Nanobody variants against the relaxosome protein MobC

The target is the plasmid mobilization relaxosome protein MobC from Bacillota, or possibly one domain of it: MKKKATYDPEIRSHVITVRMNEEEWSAFQSQRKKLGELSQSDFIRQAVTTAQIKVTVRPVFDSEKLDQMIAECGKIGSNINQIAKHLNIGNPMEARLMKNLNRSLANLDVIRTAAEKMAGGL

The starting nanobody, numbered sequentially rather than by an antibody scheme: QVQLVESGGGLVQPRGSLRLSCAASGFTISKALMSWYRQAPGKEREMVSTILRRADVTNYSDSVKGRFTISRDNAKNTVYLHMNSLKPEDTAVYYCNADVKGLEPWGQGTQVTVSS

Every structure and every effect on binding described here comes from computation, not from experiment.

1. The binder's Leu52, in CDR2, rests against the target's Asn81, Asn102 and Leu105. Nearby, the binder's Arg54 forms a salt bridge with target Asp109 but also lies close to the like charge of target Arg112. Is Leu52Thr with Arg54Asn harmful or helpful to the complex? Prediction: harmful, so the starting design remains the incumbent, the best design so far. The variant has no reliable pose from which to read contacts. A short, polar threonine may cover the target's helical surface less well than leucine, though either substitution could be responsible.

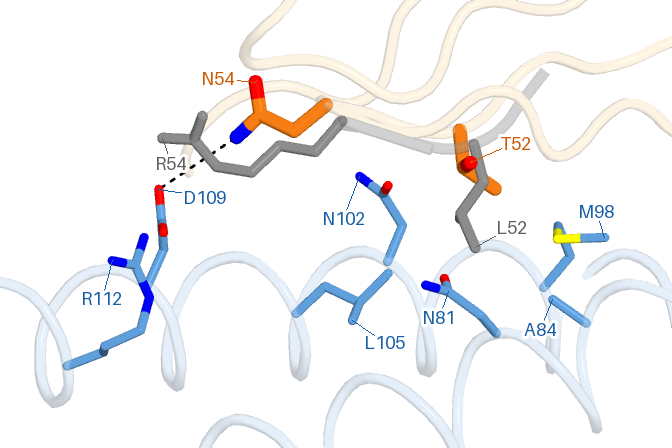
Leu52Thr and Arg54Asn near target Asn81, Asn102, Leu105, Asp109 and Arg112, with old side chains in gray, new ones in orange and target residues in blue. In every panel, a dashed line is a polar contact in that particular model; some don't hold up in repeat predictions, and the text doesn't count them.

2. The binder's Arg53 lies along target Asn102, Leu105 and Ala106 and, like its neighbor Arg54, pairs with target Asp109. Could you tell me whether Arg53Glu with Arg54Trp weakens or strengthens the binder's grip? Prediction: it weakens it, and the incumbent stays. The binding mode becomes uncertain. Both positive charges facing Asp109 are gone and a negative one arrives, so repulsion is a reasonable suspicion, as is the bulk of tryptophan.

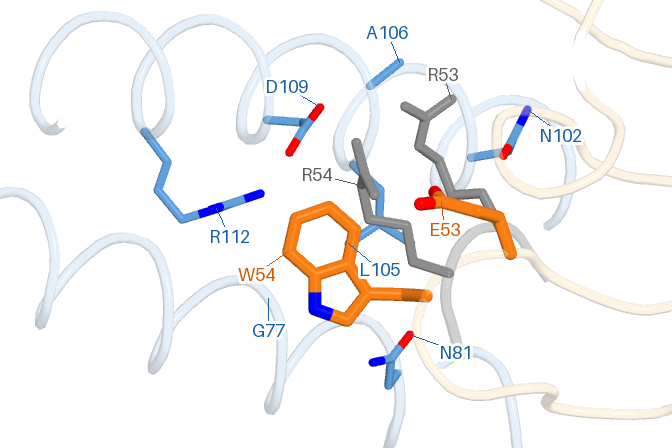
Arg53Glu and Arg54Trp beside target Asn102, Leu105, Ala106, Asp109 and Arg112.

3. Leu33 in CDR1 sits against the target's Met98, Lys99 and Asn102. Asp99 in CDR3 has a backbone hydrogen bond with target Asn102 and a salt bridge with target Arg103. Does the Leu33Phe, Asp99Thr variant bind less or more avidly than the incumbent? Prediction: far less avidly, and it is dropped. No dependable complex emerges. The aromatic ring may crowd a space that suits leucine, while threonine has no charge to offer Arg103.

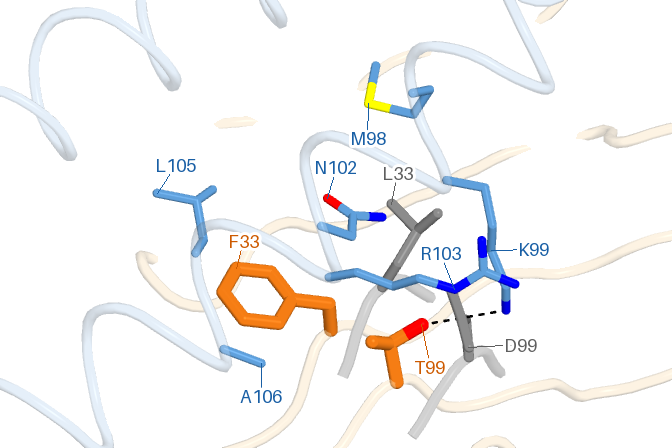
Leu33Phe and Asp99Thr with target Met98, Lys99, Asn102 and Arg103.

4. The binder's Arg54 still lies between the attraction of target Asp109 and the repulsion of target Arg112, and Glu104 in CDR3 forms salt bridges with target Lys99 and Arg103. Is this a worse binder after Arg54Ile and Glu104Asp? Prediction: no, it binds far better and becomes the incumbent. Ile54 has no lasting contact with the target, and the shorter Asp104 pairs with Lys99 alone. The binder's Asn97 gains a hydrogen bond to target Lys99 and its Asp99 gains one to target Asn102, while its Arg53 loses the bridge to Asp109.

The salt bridges to Asp109 therefore seem dispensable. Relief from the repulsion by Arg112 or a closer fit of CDR3 could explain the gain, but neither substitution can take the credit alone.

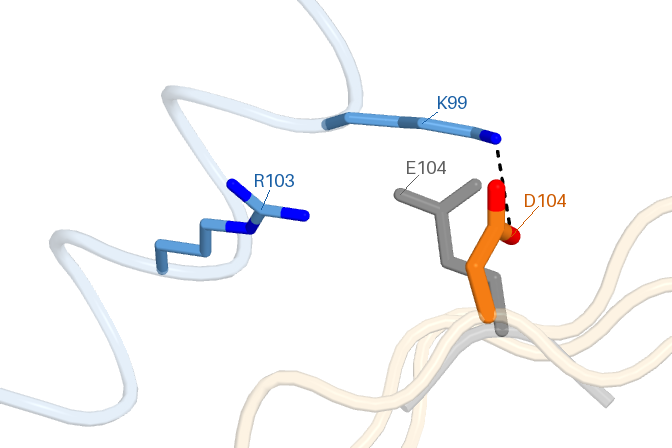
Glu104Asp with target Lys99 and Arg103.

5. Lys31 in CDR1 has no stable contact with the target, while the binder's Leu52 touches target Asn81, Asn102 and Leu105. Is binding impaired by Lys31Ser with Leu52Met? Prediction: yes, severely, and the incumbent stands. The variant cannot be placed with confidence. Suspicion falls more naturally on the contact position, where a long, flexible methionine may fit less snugly than branched leucine.

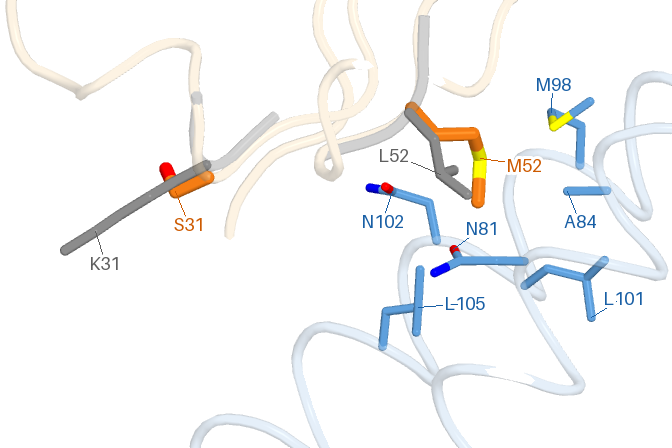
Leu52Met and Lys31Ser, with target Asn81, Met98, Leu101, Asn102 and Leu105.

6. In CDR2, Val57 leans on the target's Asn81 and Lys85. The binder's Asn59 hydrogen-bonds to the backbone of target Ala84, Lys85 and Leu87, where a helix gives way to a loop, and touches target Ile89 and Met98. Is Val57Ile with Asn59Glu harmful or helpful? Prediction: very harmful, so neither is kept. The modelled arrangement is unreliable. Asparagine's amide can donate hydrogen bonds to backbone carbonyls, whereas a charged glutamate cannot, which may matter more than the extra carbon at position 57.

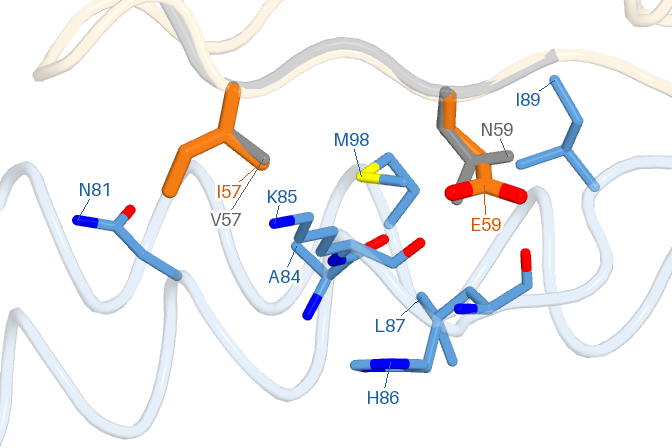
Asn59Glu and Val57Ile, laid onto the earlier design's pose, near target Asn81, Ala84, Lys85, Leu87 and Ile89.

7. The binder's Leu33 meets target Met98, Lys99 and Asn102, and its Arg53 runs along target Asn102, Leu105 and Ala106. Would you say that Leu33Tyr with Arg53His weakens or strengthens the grip? Prediction: it weakens it greatly, leaving the incumbent in place. No convincing pose results. A second aromatic residue at position 33 accompanies a large loss, which is consistent with limited room there, though histidine also lacks arginine's reach.

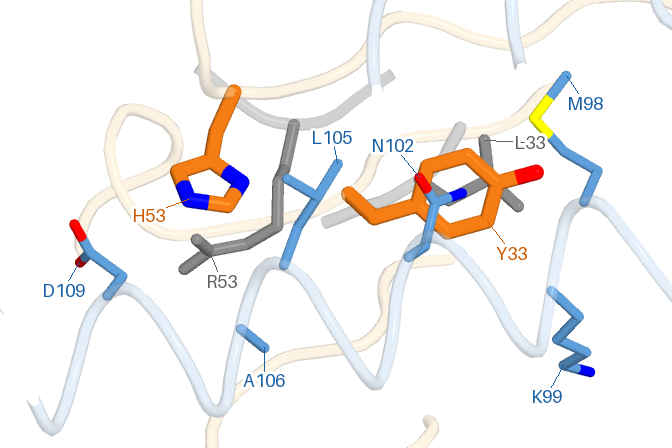
Arg53His and Leu33Tyr against target Met98, Lys99, Asn102, Leu105 and Ala106.

8. Ala32 in CDR1 only grazes target Asn102, and the binder's Asp104 holds its salt bridge with target Lys99. Does the Ala32Gly, Asp104Gly variant bind less or more avidly than the incumbent? Prediction: much less avidly, and it is set aside. Its position on the target is unresolved. Glycine removes the charge that pairs with Lys99, and adding one to each of two loops may also loosen them.

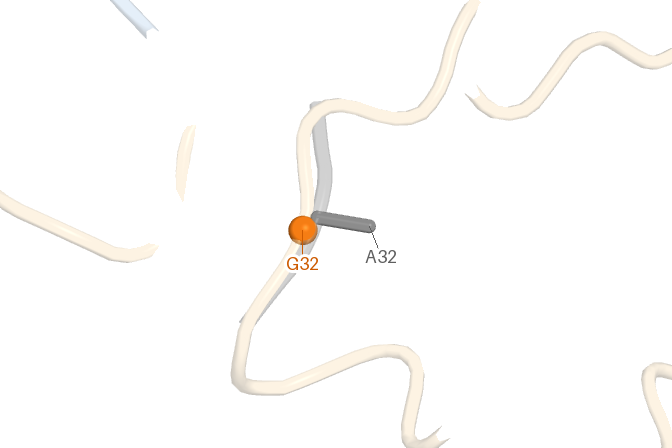
Ala32Gly, laid onto the earlier design's pose, with no target residue near enough to be drawn.

9. The binder's Leu52 covers target Asn81, Asn102 and Leu105, while its Asn59 bonds to the target's backbone at Ala84, Lys85 and Leu87. Is this a worse binder after Leu52Asn and Asn59Phe? Prediction: yes, far worse, and the incumbent is unchanged. There are no trustworthy contacts to inspect. The pair puts a polar group where leucine packed and a nonpolar ring where an amide made hydrogen bonds, so both sites plausibly suffer.

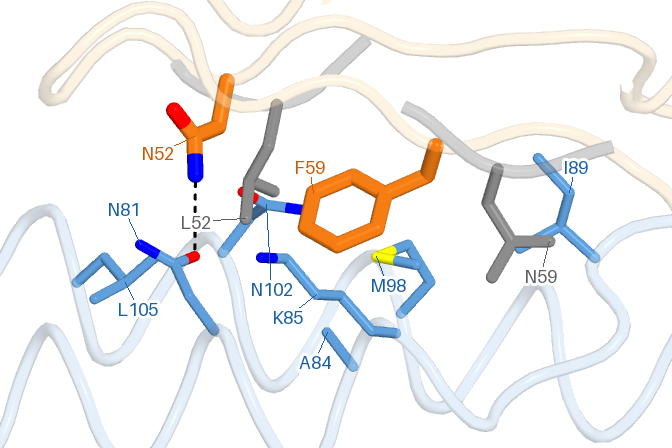
Asn59Phe and Leu52Asn among target Asn81, Ala84, Lys85, Ile89, Asn102 and Leu105.

10. Neither Lys31 in CDR1 nor Asp56 in CDR2 keeps a steady hold on any target residue. Is binding impaired by Lys31Ser with Asp56Gly? Prediction: not at all; it is enhanced, and this variant becomes the incumbent, carrying Ile54 and Asp104 with it. Ser31 and Gly56 make no lasting contact either, so contacts do not explain the gain. Since Lys31Ser is tolerated here, Leu52Met looks the likelier cause of the loss in variant 5.

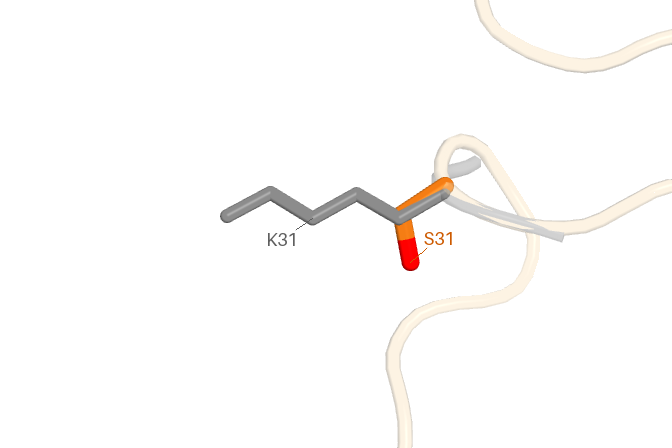
Lys31Ser, with no target residue close enough to be drawn.

11. The binder's Arg53 lies on target Asn102, Leu105 and Ala106. Its Asn59 now bonds to the backbone of target Ala84 and Leu87 and still touches Ile89 and Met98. Is Arg53Leu with Asn59Trp harmful or helpful to the complex? Prediction: markedly harmful, and the incumbent holds. The variant finds no well-defined pose. Tryptophan is probably too large to reproduce the small amide's bonds, and leucine may cover less of the helix than arginine does.

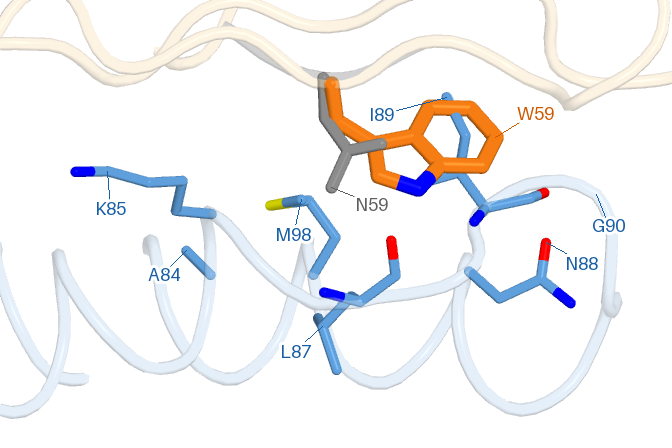
Asn59Trp, laid onto the earlier design's pose, beside target Ala84, Leu87, Ile89 and Met98.

12. The binder's Leu52 contacts target Asn81, Asn102 and Leu105, whereas Lys101 in CDR3 has no regular partner on the target. Can you tell me whether Leu52Met with Lys101Gly weakens or strengthens the grip? Prediction: it weakens it, so the incumbent is retained. Met52 keeps Asn102 and Leu105, leaves Asn81, and reaches target Ala84, Met98 and Leu101. Gly101 stays clear of the target.

The binder's Arg53 gains a backbone hydrogen bond with target Asn102, but its Leu33 and Asp99 lose theirs, and its Asn97 lets go of target Lys99. Methionine may shift the binder enough to disturb this network, although the glycine could contribute. Touching more residues need not mean a better fit.

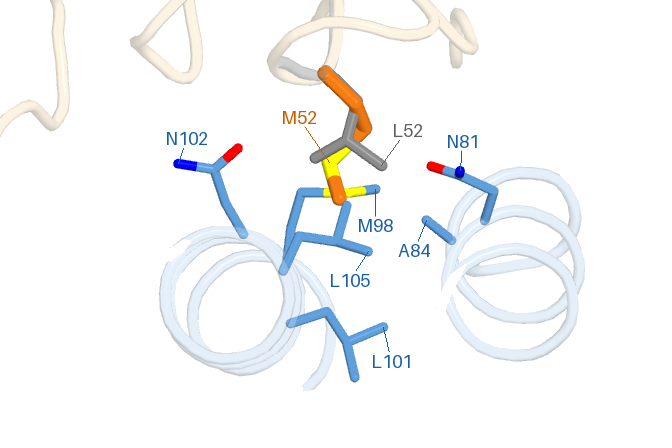
Leu52Met among target Asn81, Ala84, Met98, Leu101, Asn102 and Leu105.

13. Thr50 in CDR2 brushes target Ile89 and Met98, which the binder's Asn59 also touches while bonding to the target's backbone. Does the Thr50Val, Asn59Leu variant bind less or more avidly than the incumbent? Prediction: far less avidly, and it goes no further. The pose is again in doubt. Both replacements roughly preserve size while removing polar groups, which suggests that hydrogen bonding matters here despite the nonpolar neighbors.

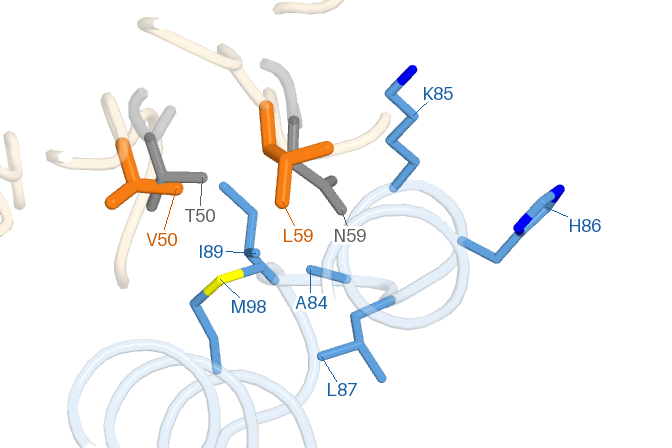
Asn59Leu and Thr50Val near target Ala84, Leu87, Ile89 and Met98.

14. The binder's Thr50 lightly touches target Ile89 and Met98. Its Asp99 bonds to target Asn102 through both backbone and side chain, and lies against target Arg103 in a salt bridge. Is this a worse binder after Thr50Glu and Asp99Ser? Prediction: yes, much worse, and the incumbent remains. No credible complex is modelled. Serine cannot form the salt bridge, and glutamate brings a charge toward nonpolar side chains, so either could be costly.

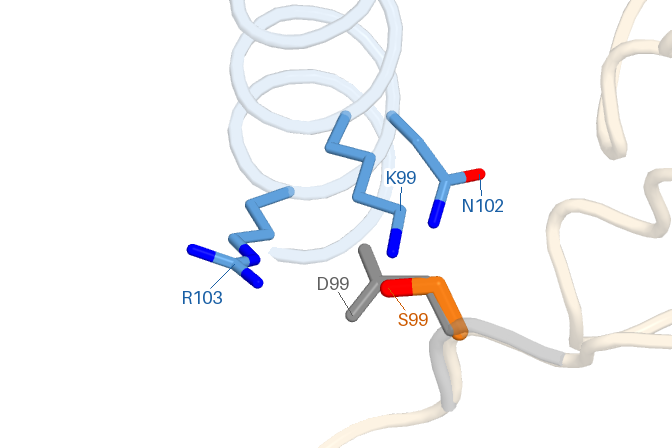
Asp99Ser, laid onto the earlier design's pose, with target Lys99, Asn102 and Arg103.

15. The binder's Leu33 nestles against target Met98, Lys99 and Asn102, with a backbone hydrogen bond to the last, and its Arg53 covers target Asn102, Leu105 and Ala106. Is binding impaired by Leu33Ile with Arg53Tyr? Prediction: yes, greatly, and both are discarded. The binder's placement is uncertain. Isoleucine matches leucine in size but branches nearer the backbone, so shape may count at position 33. A rigid tyrosine may also follow the helix less well than arginine.

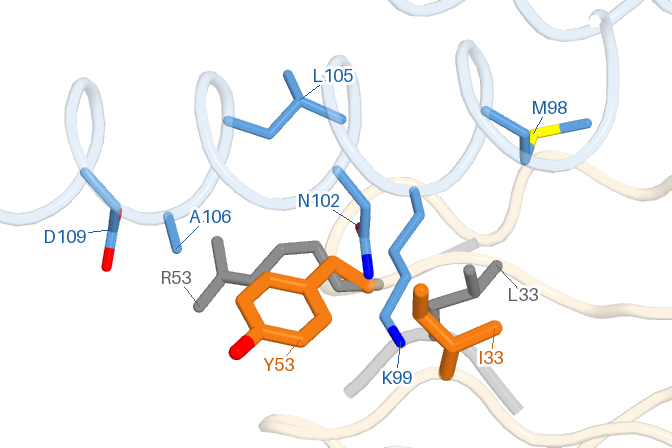
Arg53Tyr and Leu33Ile with target Met98, Lys99, Asn102, Leu105 and Ala106.

16. The binder's Leu33 and Asp99 both hydrogen-bond to target Asn102, with Leu33 also touching target Met98 and Lys99 and Asp99 pairing with target Arg103. Is Leu33Ile with Asp99Asn harmful or helpful? Prediction: very harmful, and the incumbent keeps its place. No firm pose appears. Asparagine has nearly the shape of aspartate without its charge, which points to the bridge with Arg103. Leu33Ile, however, is shared with the previous variant and could account for both losses.

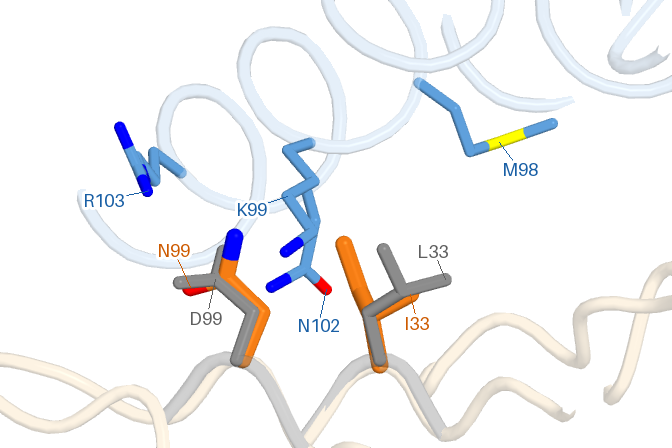
Leu33Ile and Asp99Asn, laid onto the earlier design's pose, near target Met98, Lys99, Asn102 and Arg103.

The best design overall is variant 10, which carries Lys31Ser, Arg54Ile, Asp56Gly and Glu104Asp. It is predicted to bind far better than the starting nanobody, with moderate confidence in the modelled interface.

Its sequence: QVQLVESGGGLVQPRGSLRLSCAASGFTISSALMSWYRQAPGKEREMVSTILRIAGVTNYSDSVKGRFTISRDNAKNTVYLHMNSLKPEDTAVYYCNADVKGLDPWGQGTQVTVSS

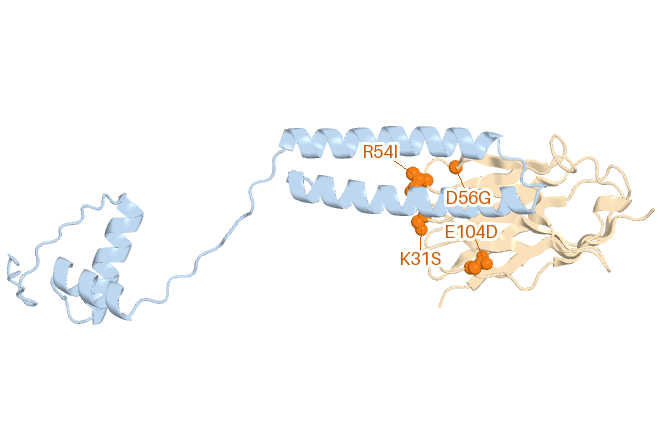
The whole final complex, with the target in pale blue, the binder in pale orange and the side chains that differ from the start as orange spheres.

What, then, does this target want from a binder? The predictions favor leucines at binder positions 33 and 52 and a long arginine at 53, packed around target Asn102 on the helical surface from Met98 to Ala106. They favor a small amide, Asn59, for the target's backbone at Ala84 and Leu87. Beside it, binder Val57 covers target Asn81 and Lys85, and the framework's Met47 covers target Ile89 and Ala95, though Met47 is never varied. In CDR3 they favor Asp99 facing target Asn102 and Arg103, with Asp104 and Asn97 facing target Lys99.

The predictions disfavor variants with aromatic residues or isoleucine at binder position 33, with any of the tested replacements for Leu52, Arg53 or Asn59, or with the negative charge removed at 99 or 104. Because substitutions always come in pairs, these preferences remain inferences. The predicted gains come with the central contact residues left intact, the acid at 104 shortened, and charges removed at the peripheral positions 31, 54 and 56.